Designing a minibinder against Tankyrase 2

Target, Tankyrase 2: MDLWQFTPLHEAASKNRVEVCSLLLSYGADPTLLNCHNKSAIDLAPTPQLKERLAYEFKGHSLLQAAREADVTRIKKHLSLEMVNFKHPQTHETALVMFQI

Starting binder: MKSKADKEFKKEAKKISKKFEKYQEDLDNGKISDEDFIDLFLESLEKLEKIVDKASTDAGDKKAAKRKIAMKFFFDAMKERAKQKKKKLKKKKS

The two are predicted to dock like this:
């Protein structure tokens, strides 16, 4: 478990720091990992809006990575019509662009 | 190293992604209907799928086969979801 990703995302979520959460998620942080108190970052988020955003962005980044890696199982898990326009924050590329021939 | 086919695919995928974004904006602004959005979306997916079918048949490479399977799964799943959404819209109209 990457303690940097685990600890910073929990703290950012608990303090409702929406933009910090998004940044950490863009670098691969997982909002479902449990801390030493068996709480995820989603659990610690104080509002339904942040909880939904953490889950949404995690699925979006997971889909981008799954497309890049040709991981059918993860594509199936995270794919939706809503996610087709989810963009990598640095390149602005969608899952369609992540595929390689 | 990127093949010529991969470069062509990336170019078209970027164009289609921009189209999807445009279609979404038009939908949100009321310029097109949900059914229009789905039809445009399906048309664009079919176009891209044809490019993949033509470009990716040369490799005996197991990695290339895996990538083609994943892309075809993605296209099929998106088309199925779009068609189901269209069916739901027709039920609402009745």
């Amino acid at each position: 478990m990457d303690l940097w990703q685990f600890t910073p995302l929990h703290e950012a979520a608990s303090k409702n720091r929406v933009e910090v959460c998004s940044l950490l998620l863009s670098y691969g942080a997982d909002p479902t990992l449990l801390n030493c108190h068996n709480k995820s970052a989603i659990d610690l988020a104080p509002t339904p809006q942040l909880k939904e955003r953490l889950a949404y962005e995690f699925k979006g980044h997971s889909l981008l990575q799954a497309a890049r890696e040709a991981d059918v199982t993860r594509i199936k898990k995270h794919l939706s019509l809503e996610m087709v326009n989810f963009k990598h924050p640095q390149t602005h590329e969608t899952a369609l662009v992540m595929f390689q021939i | 190293m990127k093949s010529k086919a991969d470069k062509e695919f990336k170019k078209e995928a970027k164009k289609i992604s921009k189209k999807f974004e445009k279609y979404q904006e038009d939908l949100d602004n009321g310029k097109i209907s949900d059914e229009d959005f789905i039809d445009l979306f399906l048309e664009s997916l079919e176009k891209l799928e044809k490019i993949v079918d033509k470009a990716s048949t040369d490799a005996g490479d197991k990695k290339a086969a895996k990538r083609k399977i994943a892309m075809k799964f993605f296209f099929d799943a998106m088309k199925e979801r779009a068609k189901q959404k269209k069916k739901k819209l027709k039920k609402k109209k009745s």

The structures and binding effects described here may be plausible, but all are computed predictions and none is measured.

1. M71I+R81L+K85Q seems to enhance predicted affinity. In the binder's third helix, Ile71 keeps methionine's contacts with target Phe99 and Ile101, while binder Val52 now reaches Ile101 too. The binder's new Leu81 lies against target Ser80 and Leu81, giving up arginine's contact with Leu79, and Gln85 only grazes the target leucine that lysine leaned on. Removing positive charge beside a greasy patch may help, though no single mutation can take the credit. This becomes the working design.

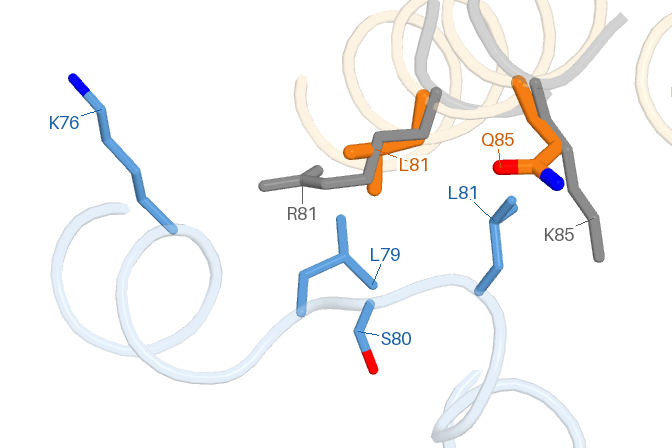
R81L and K85Q near target Leu79, Ser80 and Leu81, with old side chains gray, new ones orange and target residues blue. These views use one predicted model apiece and draw its polar contacts as dashes; a bond that most other predictions lack is treated as absent in the text.

2. When you put A13R+R67K+F73M into the working design, predicted affinity falls. Arg13, in the first helix, hydrogen-bonds to the backbone of target Leu96, Val97 and Phe99, but binder Asp6 and Lys10 lose their backbone bonds to Ile101 and Val97. Lys67 shifts from target Gln100 to Ile101. Met73 holds only target Val72, where phenylalanine also covered Ile75 and Lys76. The new bonds apparently do not repay these losses, and the mutations are dropped.

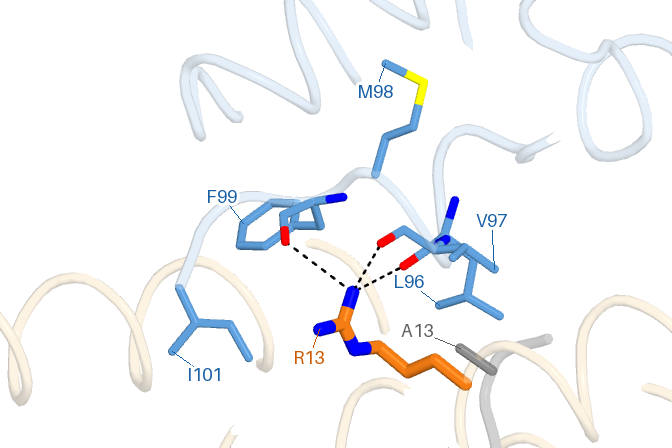
A13R beside target Leu96, Val97 and Phe99.

3. With A5I+K10L+I71Y, the binder is predicted to bind far more loosely. The model cannot place it reliably, so only the old contacts offer clues. Binder Lys10 hydrogen-bonds to the backbone of target Val97 and Phe99, which a leucine side chain cannot do. Larger residues at binder positions 5 and 71 might also crowd target Ile101. The working design stands.

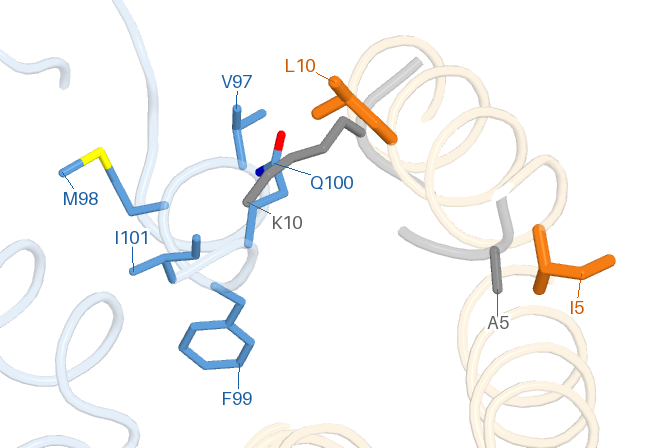
K10L and A5I near target Val97, Phe99 and Ile101.

4. E21L+F41E+A70G seems to diminish predicted affinity sharply, leaving no dependable model of the complex. Leucine cannot keep binder Glu21's salt bridge to target Lys87. Glutamate replaces a second-helix ring that rests on target Leu81 and Val84, putting charge where hydrophobic contact was. Glycine removes the methyl group touching the target's own Ala70 and may loosen the helix. Any of these could be responsible, and none is kept.

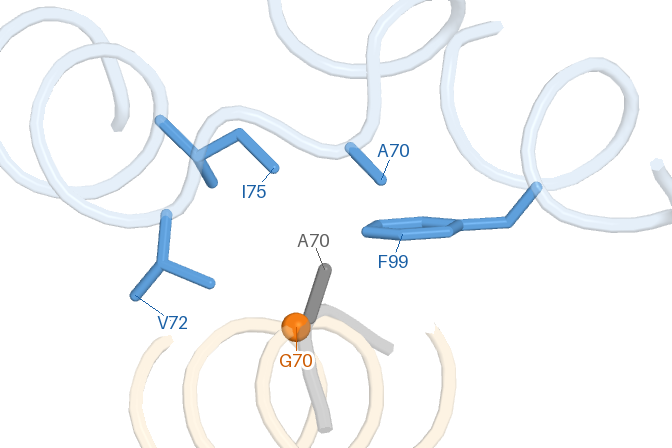
A70G opposite target Ala70, Val72 and Phe99.

5. When you put I16L+L48R+A70E into the binder, predicted affinity drops steeply, and its position on the target becomes uncertain. In the working design, binder Leu48 sits against target Leu96, which Ile16 just brushes, and binder Ala70 meets target Ala70. Arginine and glutamate bring charge to these nonpolar spots, where shedding water would probably be costly. The set is discarded.

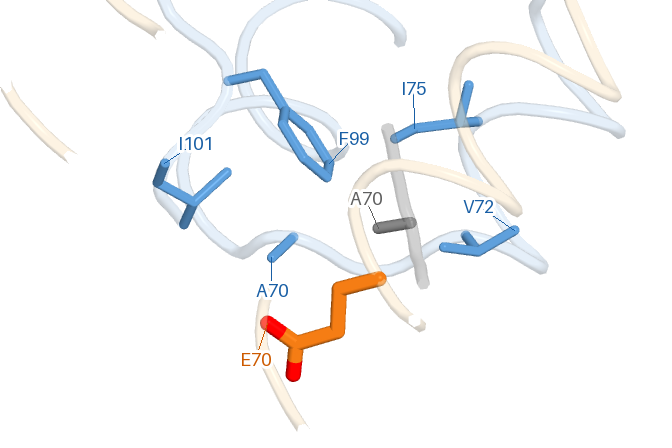
A70E near target Ala70, Ile75 and Phe99.

6. As for K10M+S17V+F20I, the prediction is much looser binding, with no trustworthy placement. All three lie along the binder's first helix. Methionine lacks the amino group Lys10 offers the target backbone, and valine lacks the hydroxyl Ser17 offers target Thr94. Isoleucine, branched close to the backbone, may fit target Val84 and Leu96 less well than Phe20 does. A greasier face is not automatically a better one, and the working design stays.

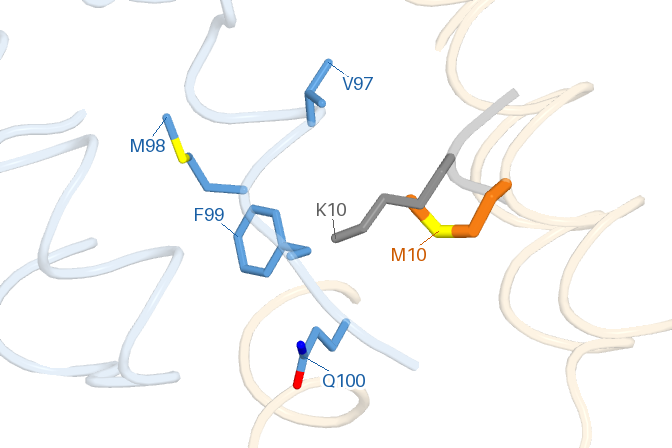
K10M, laid onto the earlier design's pose, beside target Val97 and Phe99.

7. K10M+F73L+L81V appears to weaken predicted binding greatly, again without a credible complex. Binder Lys10 loses its bonding group, while smaller side chains replace Phe73, over target Val72, Ile75 and Lys76, and binder Leu81, over target Ser80 and Leu81. Each replacement of Lys10 so far accompanies a large loss, which suggests its hydrogen bonds matter, although it never changes alone. Nothing is carried forward.

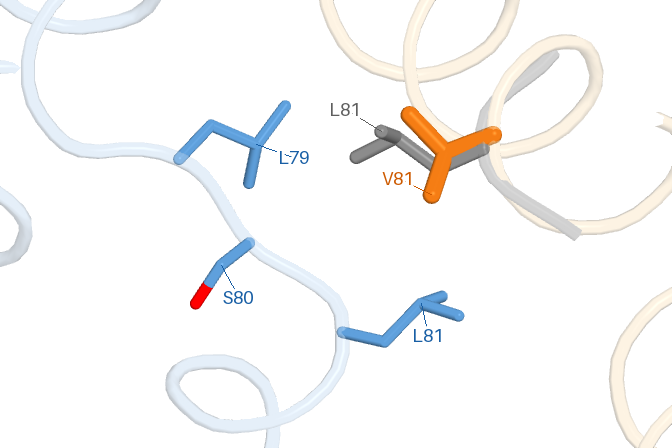
L81V, laid onto the earlier design's pose, beside target Leu79, Ser80 and Leu81.

8. When you introduce S17G+A55G+F73Q, expected affinity falls a long way, and the model finds no clear binding arrangement. Gly17 has no side chain to bond with target Thr94, and polar Gln73 seems a poor match for target Val72 and Ile75. Binder Ala55, in a loop, only skims target Ile101, so little direct contact is at stake there, though glycine adds flexibility. The working design is unchanged.

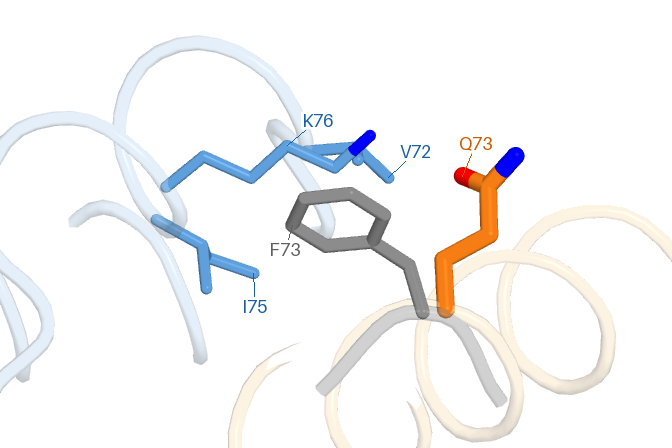
F73Q facing target Val72, Ile75 and Lys76.

9. With F20Q+K66H+R67M, the binder is predicted to hold the target far more loosely. His66 adds a backbone hydrogen bond to target Ala70, and Met67 spreads from target Gln100 onto Ala70, Phe99 and Ile101. But Gln20 gives up phenylalanine's contact with target Val84 and Leu96, merely grazing Asn85. Binder Phe9 also leaves target Phe99, and Lys10 loses its bond to Val97. Losses along the first helix probably outweigh gains on the third, and the set is dropped.

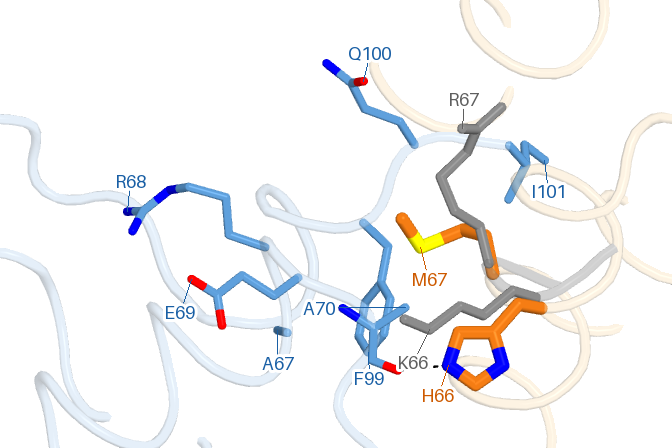
R67M and K66H near target Ala70, Phe99, Gln100 and Ile101.

10. F20N+F73L+A82F seems to diminish predicted affinity severely. Asn20 hardly reaches the target, and Leu73 keeps target Val72 but loses Ile75 and Lys76. Phe82 covers target Leu81 and Val84, where alanine scarcely made contact, yet binder Phe41 loses that leucine, perhaps displaced by the new ring. As in trial 9, a polar residue at binder position 20 accompanies a large loss, hinting that the site needs hydrophobic bulk. The working design stands.

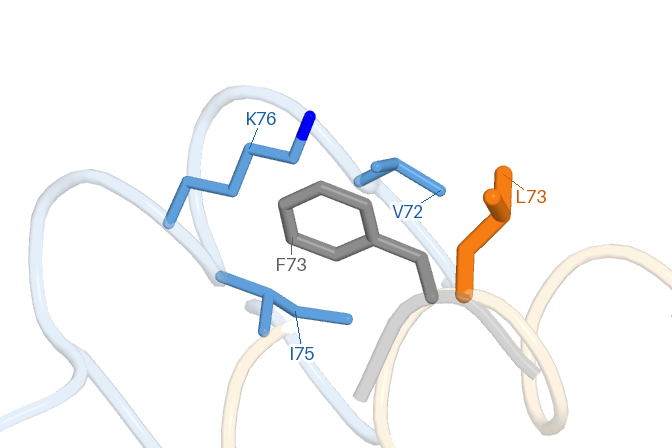
F73L beside target Val72, Ile75 and Lys76.

11. When you put Q24R+F37Y+S94Q into the binder, predicted affinity rises. Arg24, in the first helix, only brushes target Asn85, as glutamine did. Neither position 37 in the binder's second helix nor position 94 at its tail has lasting contact with the target, before or after. The contacts do not explain this gain. All three mutations join those of trial 1 in the working design.

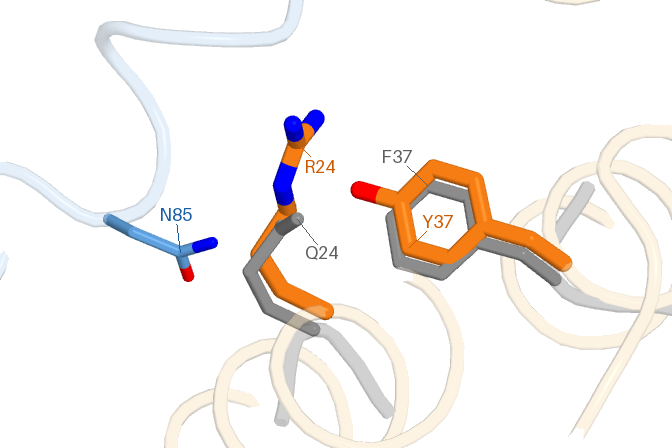
Q24R and F37Y, with target Asn85.

12. As for K47Y+F73V+K93A, the binder is expected to bind about as tightly as the working design. Binder positions 47 and 93 stay clear of the target. Val73 retains target Val72 and Lys76, and neighboring binder Phe74 picks up Ile75, which position 73 releases. An aromatic ring is therefore apparently dispensable here, at least in this combination. With no gain, the mutations are set aside.

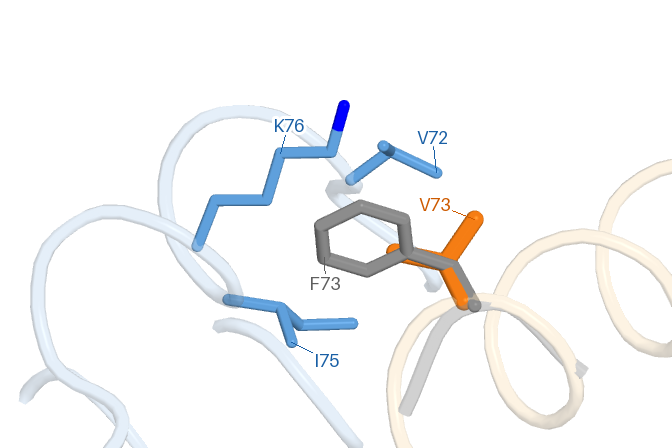
F73V against target Val72, Ile75 and Lys76.

13. I16V+F20L+A77V seems to leave predicted affinity intact. Binder Val16 still meets target Leu96, and Leu20 still meets Val84. Val77 settles against target Leu79, which alanine hardly reached, and binder Phe74 gains Ile75 and Ala95. In exchange, binder Met78 loses Leu79 and Ser80, and Phe41 loses Val84. These conservative swaps seem to redistribute hydrophobic contact without improving it, so the working design remains.

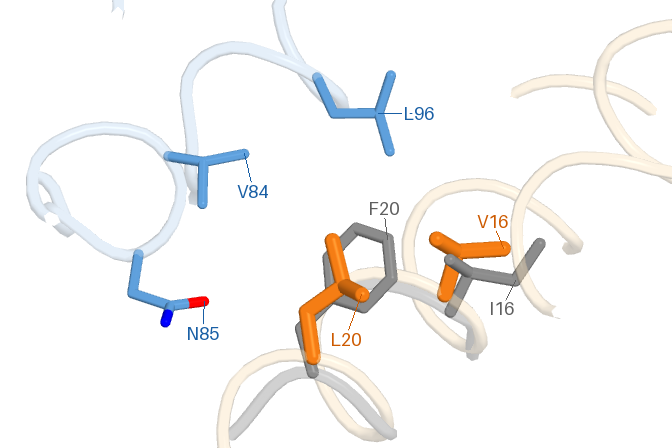
F20L and I16V near target Val84, Asn85 and Leu96.

14. When you put F20L+K72L+M78L into the binder, predicted affinity holds. Leu78 keeps methionine's contacts with target Leu79, Leu81 and Val84, missing only Ser80, and binder position 72 remains off the interface. Leu20 now touches the target only lightly, so firm contact with Val84 may matter less there than being nonpolar. Leucine looks tolerable at both contact positions, but the set is not adopted.

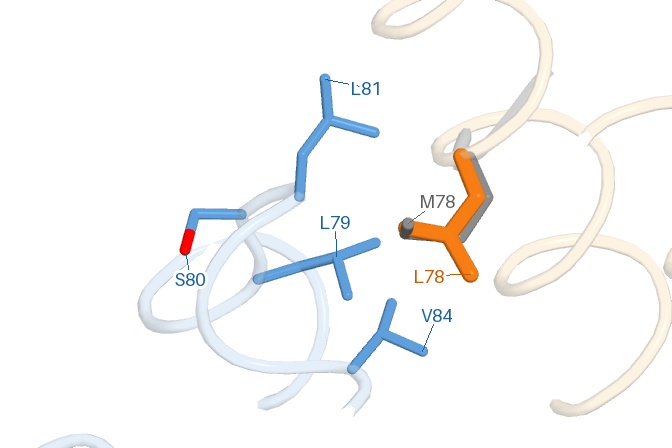
M78L beside target Leu79, Ser80, Leu81 and Val84.

15. With F20W+A70L+F73M, the binder is predicted to bind more loosely. Trp20 adds target Leu96 to Val84. Binder Leu70 contacts target Ile101 in place of Ala70, and Met73 again keeps only Val72. Meanwhile binder Asp6 loses its backbone bond to Ile101, Phe9 slips off that residue, and Lys10 loses its bond to Phe99. The bulkier leucine may be disturbing this end of the site, though it is not tested alone. The mutations are dropped.

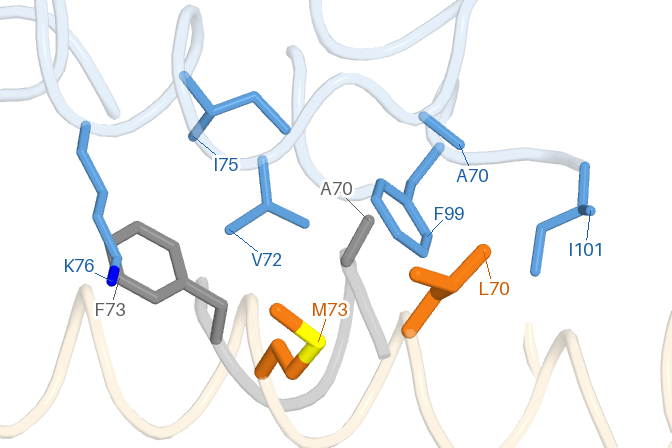
A70L and F73M near target Ala70, Val72 and Ile101.

16. D6A+R67V+I71K appears to diminish predicted affinity greatly. Ala6 loses aspartate's hydrogen bond to the target Ile101 backbone, and Val67, now against Ile101, loses arginine's bond to the Gln100 backbone. Lys71 keeps target Phe99 but not Ile101, and brings charge into a hydrophobic cluster. Binder Lys10, though unchanged, loses its backbone bonds as well. The polar network securing this end of the target seems to unravel, and the working design stays.

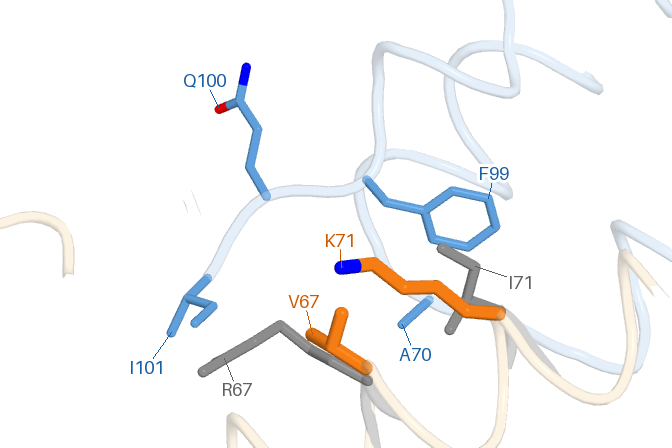
R67V and I71K near target Phe99, Gln100 and Ile101.

17. When you introduce F9Y+A13V+A70S, predicted affinity falls sharply, and no reliable complex emerges. The mutations look mild, but each alters a nonpolar contact. Tyrosine adds a hydroxyl to the ring lying against target Phe99 and Ile101, valine adds bulk against target Leu96 and Val97, and serine puts a polar group opposite target Ala70. These spots may have little spare room or access to water. None of the three is kept.

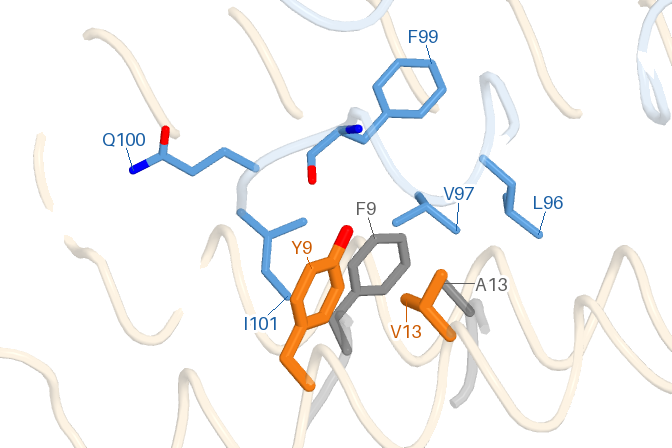
F9Y and A13V, laid onto the earlier design's pose, near target Leu96, Val97, Phe99 and Ile101.

18. As for A13F+F73Q+A82L, much looser binding is predicted, and the binder's placement is unresolved. Phenylalanine may be too large for the space binder Ala13 fills beside target Leu96 and Val97, a reading consistent with the arginine and valine trials. Gln73 again offers a polar group to a largely nonpolar patch, while Leu82 enlarges a residue that only skims target Leu81. The working design stands.

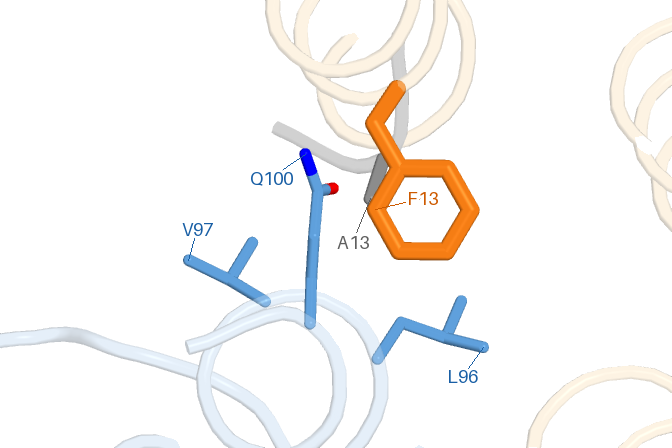
A13F beside target Leu96 and Val97.

19. R67L+A70L+M78F seems to weaken predicted binding drastically, with no convincing fit to the target. Leu67 cannot make arginine's hydrogen bond to the target Gln100 backbone, and Leu70 again enlarges the binder's small alanine. A rigid ring at position 78 may follow target Leu79, Ser80, Leu81 and Val84 less well than methionine or leucine can. The set is discarded.

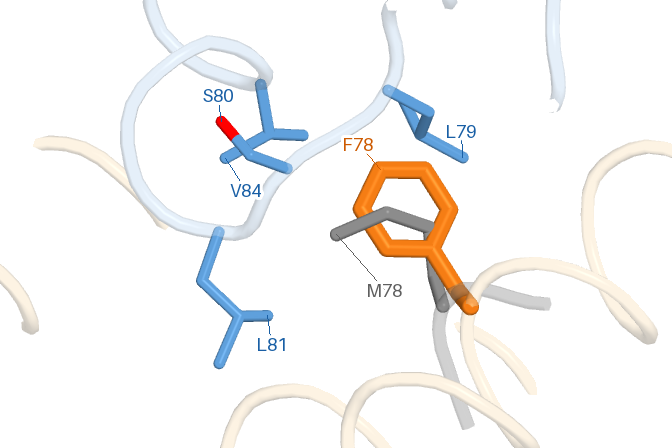
M78F near target Leu79, Ser80, Leu81 and Val84.

The best design overall comes from trial 11 and carries Q24R+F37Y+M71I+R81L+K85Q+S94Q. It is predicted to bind more tightly than the starting binder, with a confidently modelled interface.

Final binder: MKSKADKEFKKEAKKISKKFEKYREDLDNGKISDEDYIDLFLESLEKLEKIVDKASTDAGDKKAAKRKIAIKFFFDAMKELAKQQKKKLKKKKQ

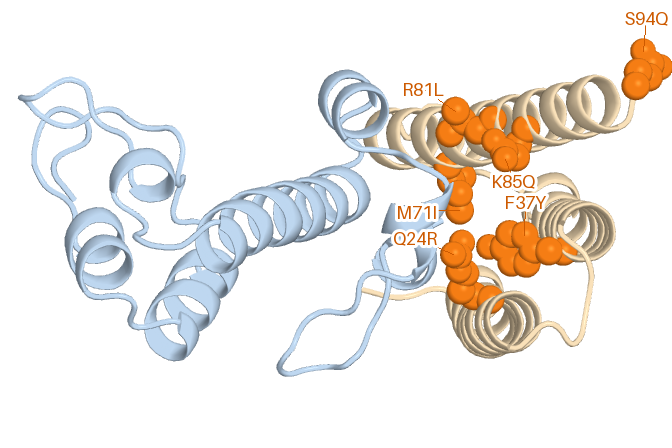
The final complex, with the target pale blue, the binder pale orange and side chains that differ from the start as orange spheres.

The predictions favor a hydrophobic face secured by specific polar contacts, although mutations always come in groups and each positional preference is an inference. Binder Phe9 and Ile71 cover target Phe99 and Ile101, while Ile16, Leu48 and Phe74 meet target Leu96. Binder Phe41, Met78 and Leu81 gather around target Leu81. Position 20, by target Val84, accepts phenylalanine or leucine; position 73, by target Val72, accepts phenylalanine or valine; and position 78 accepts methionine or leucine. Binder positions 13 and 70 do best as alanine.

Among the polar residues, the predictions favor keeping binder Asp6, Lys10 and Arg67 for their hydrogen bonds to the target backbone between Val97 and Ile101, along with Ser17 for target Thr94 and Glu21 for target Lys87. They disfavor trading these for greasy side chains, putting charged or polar groups on the hydrophobic face, and enlarging the two close-fitting alanines.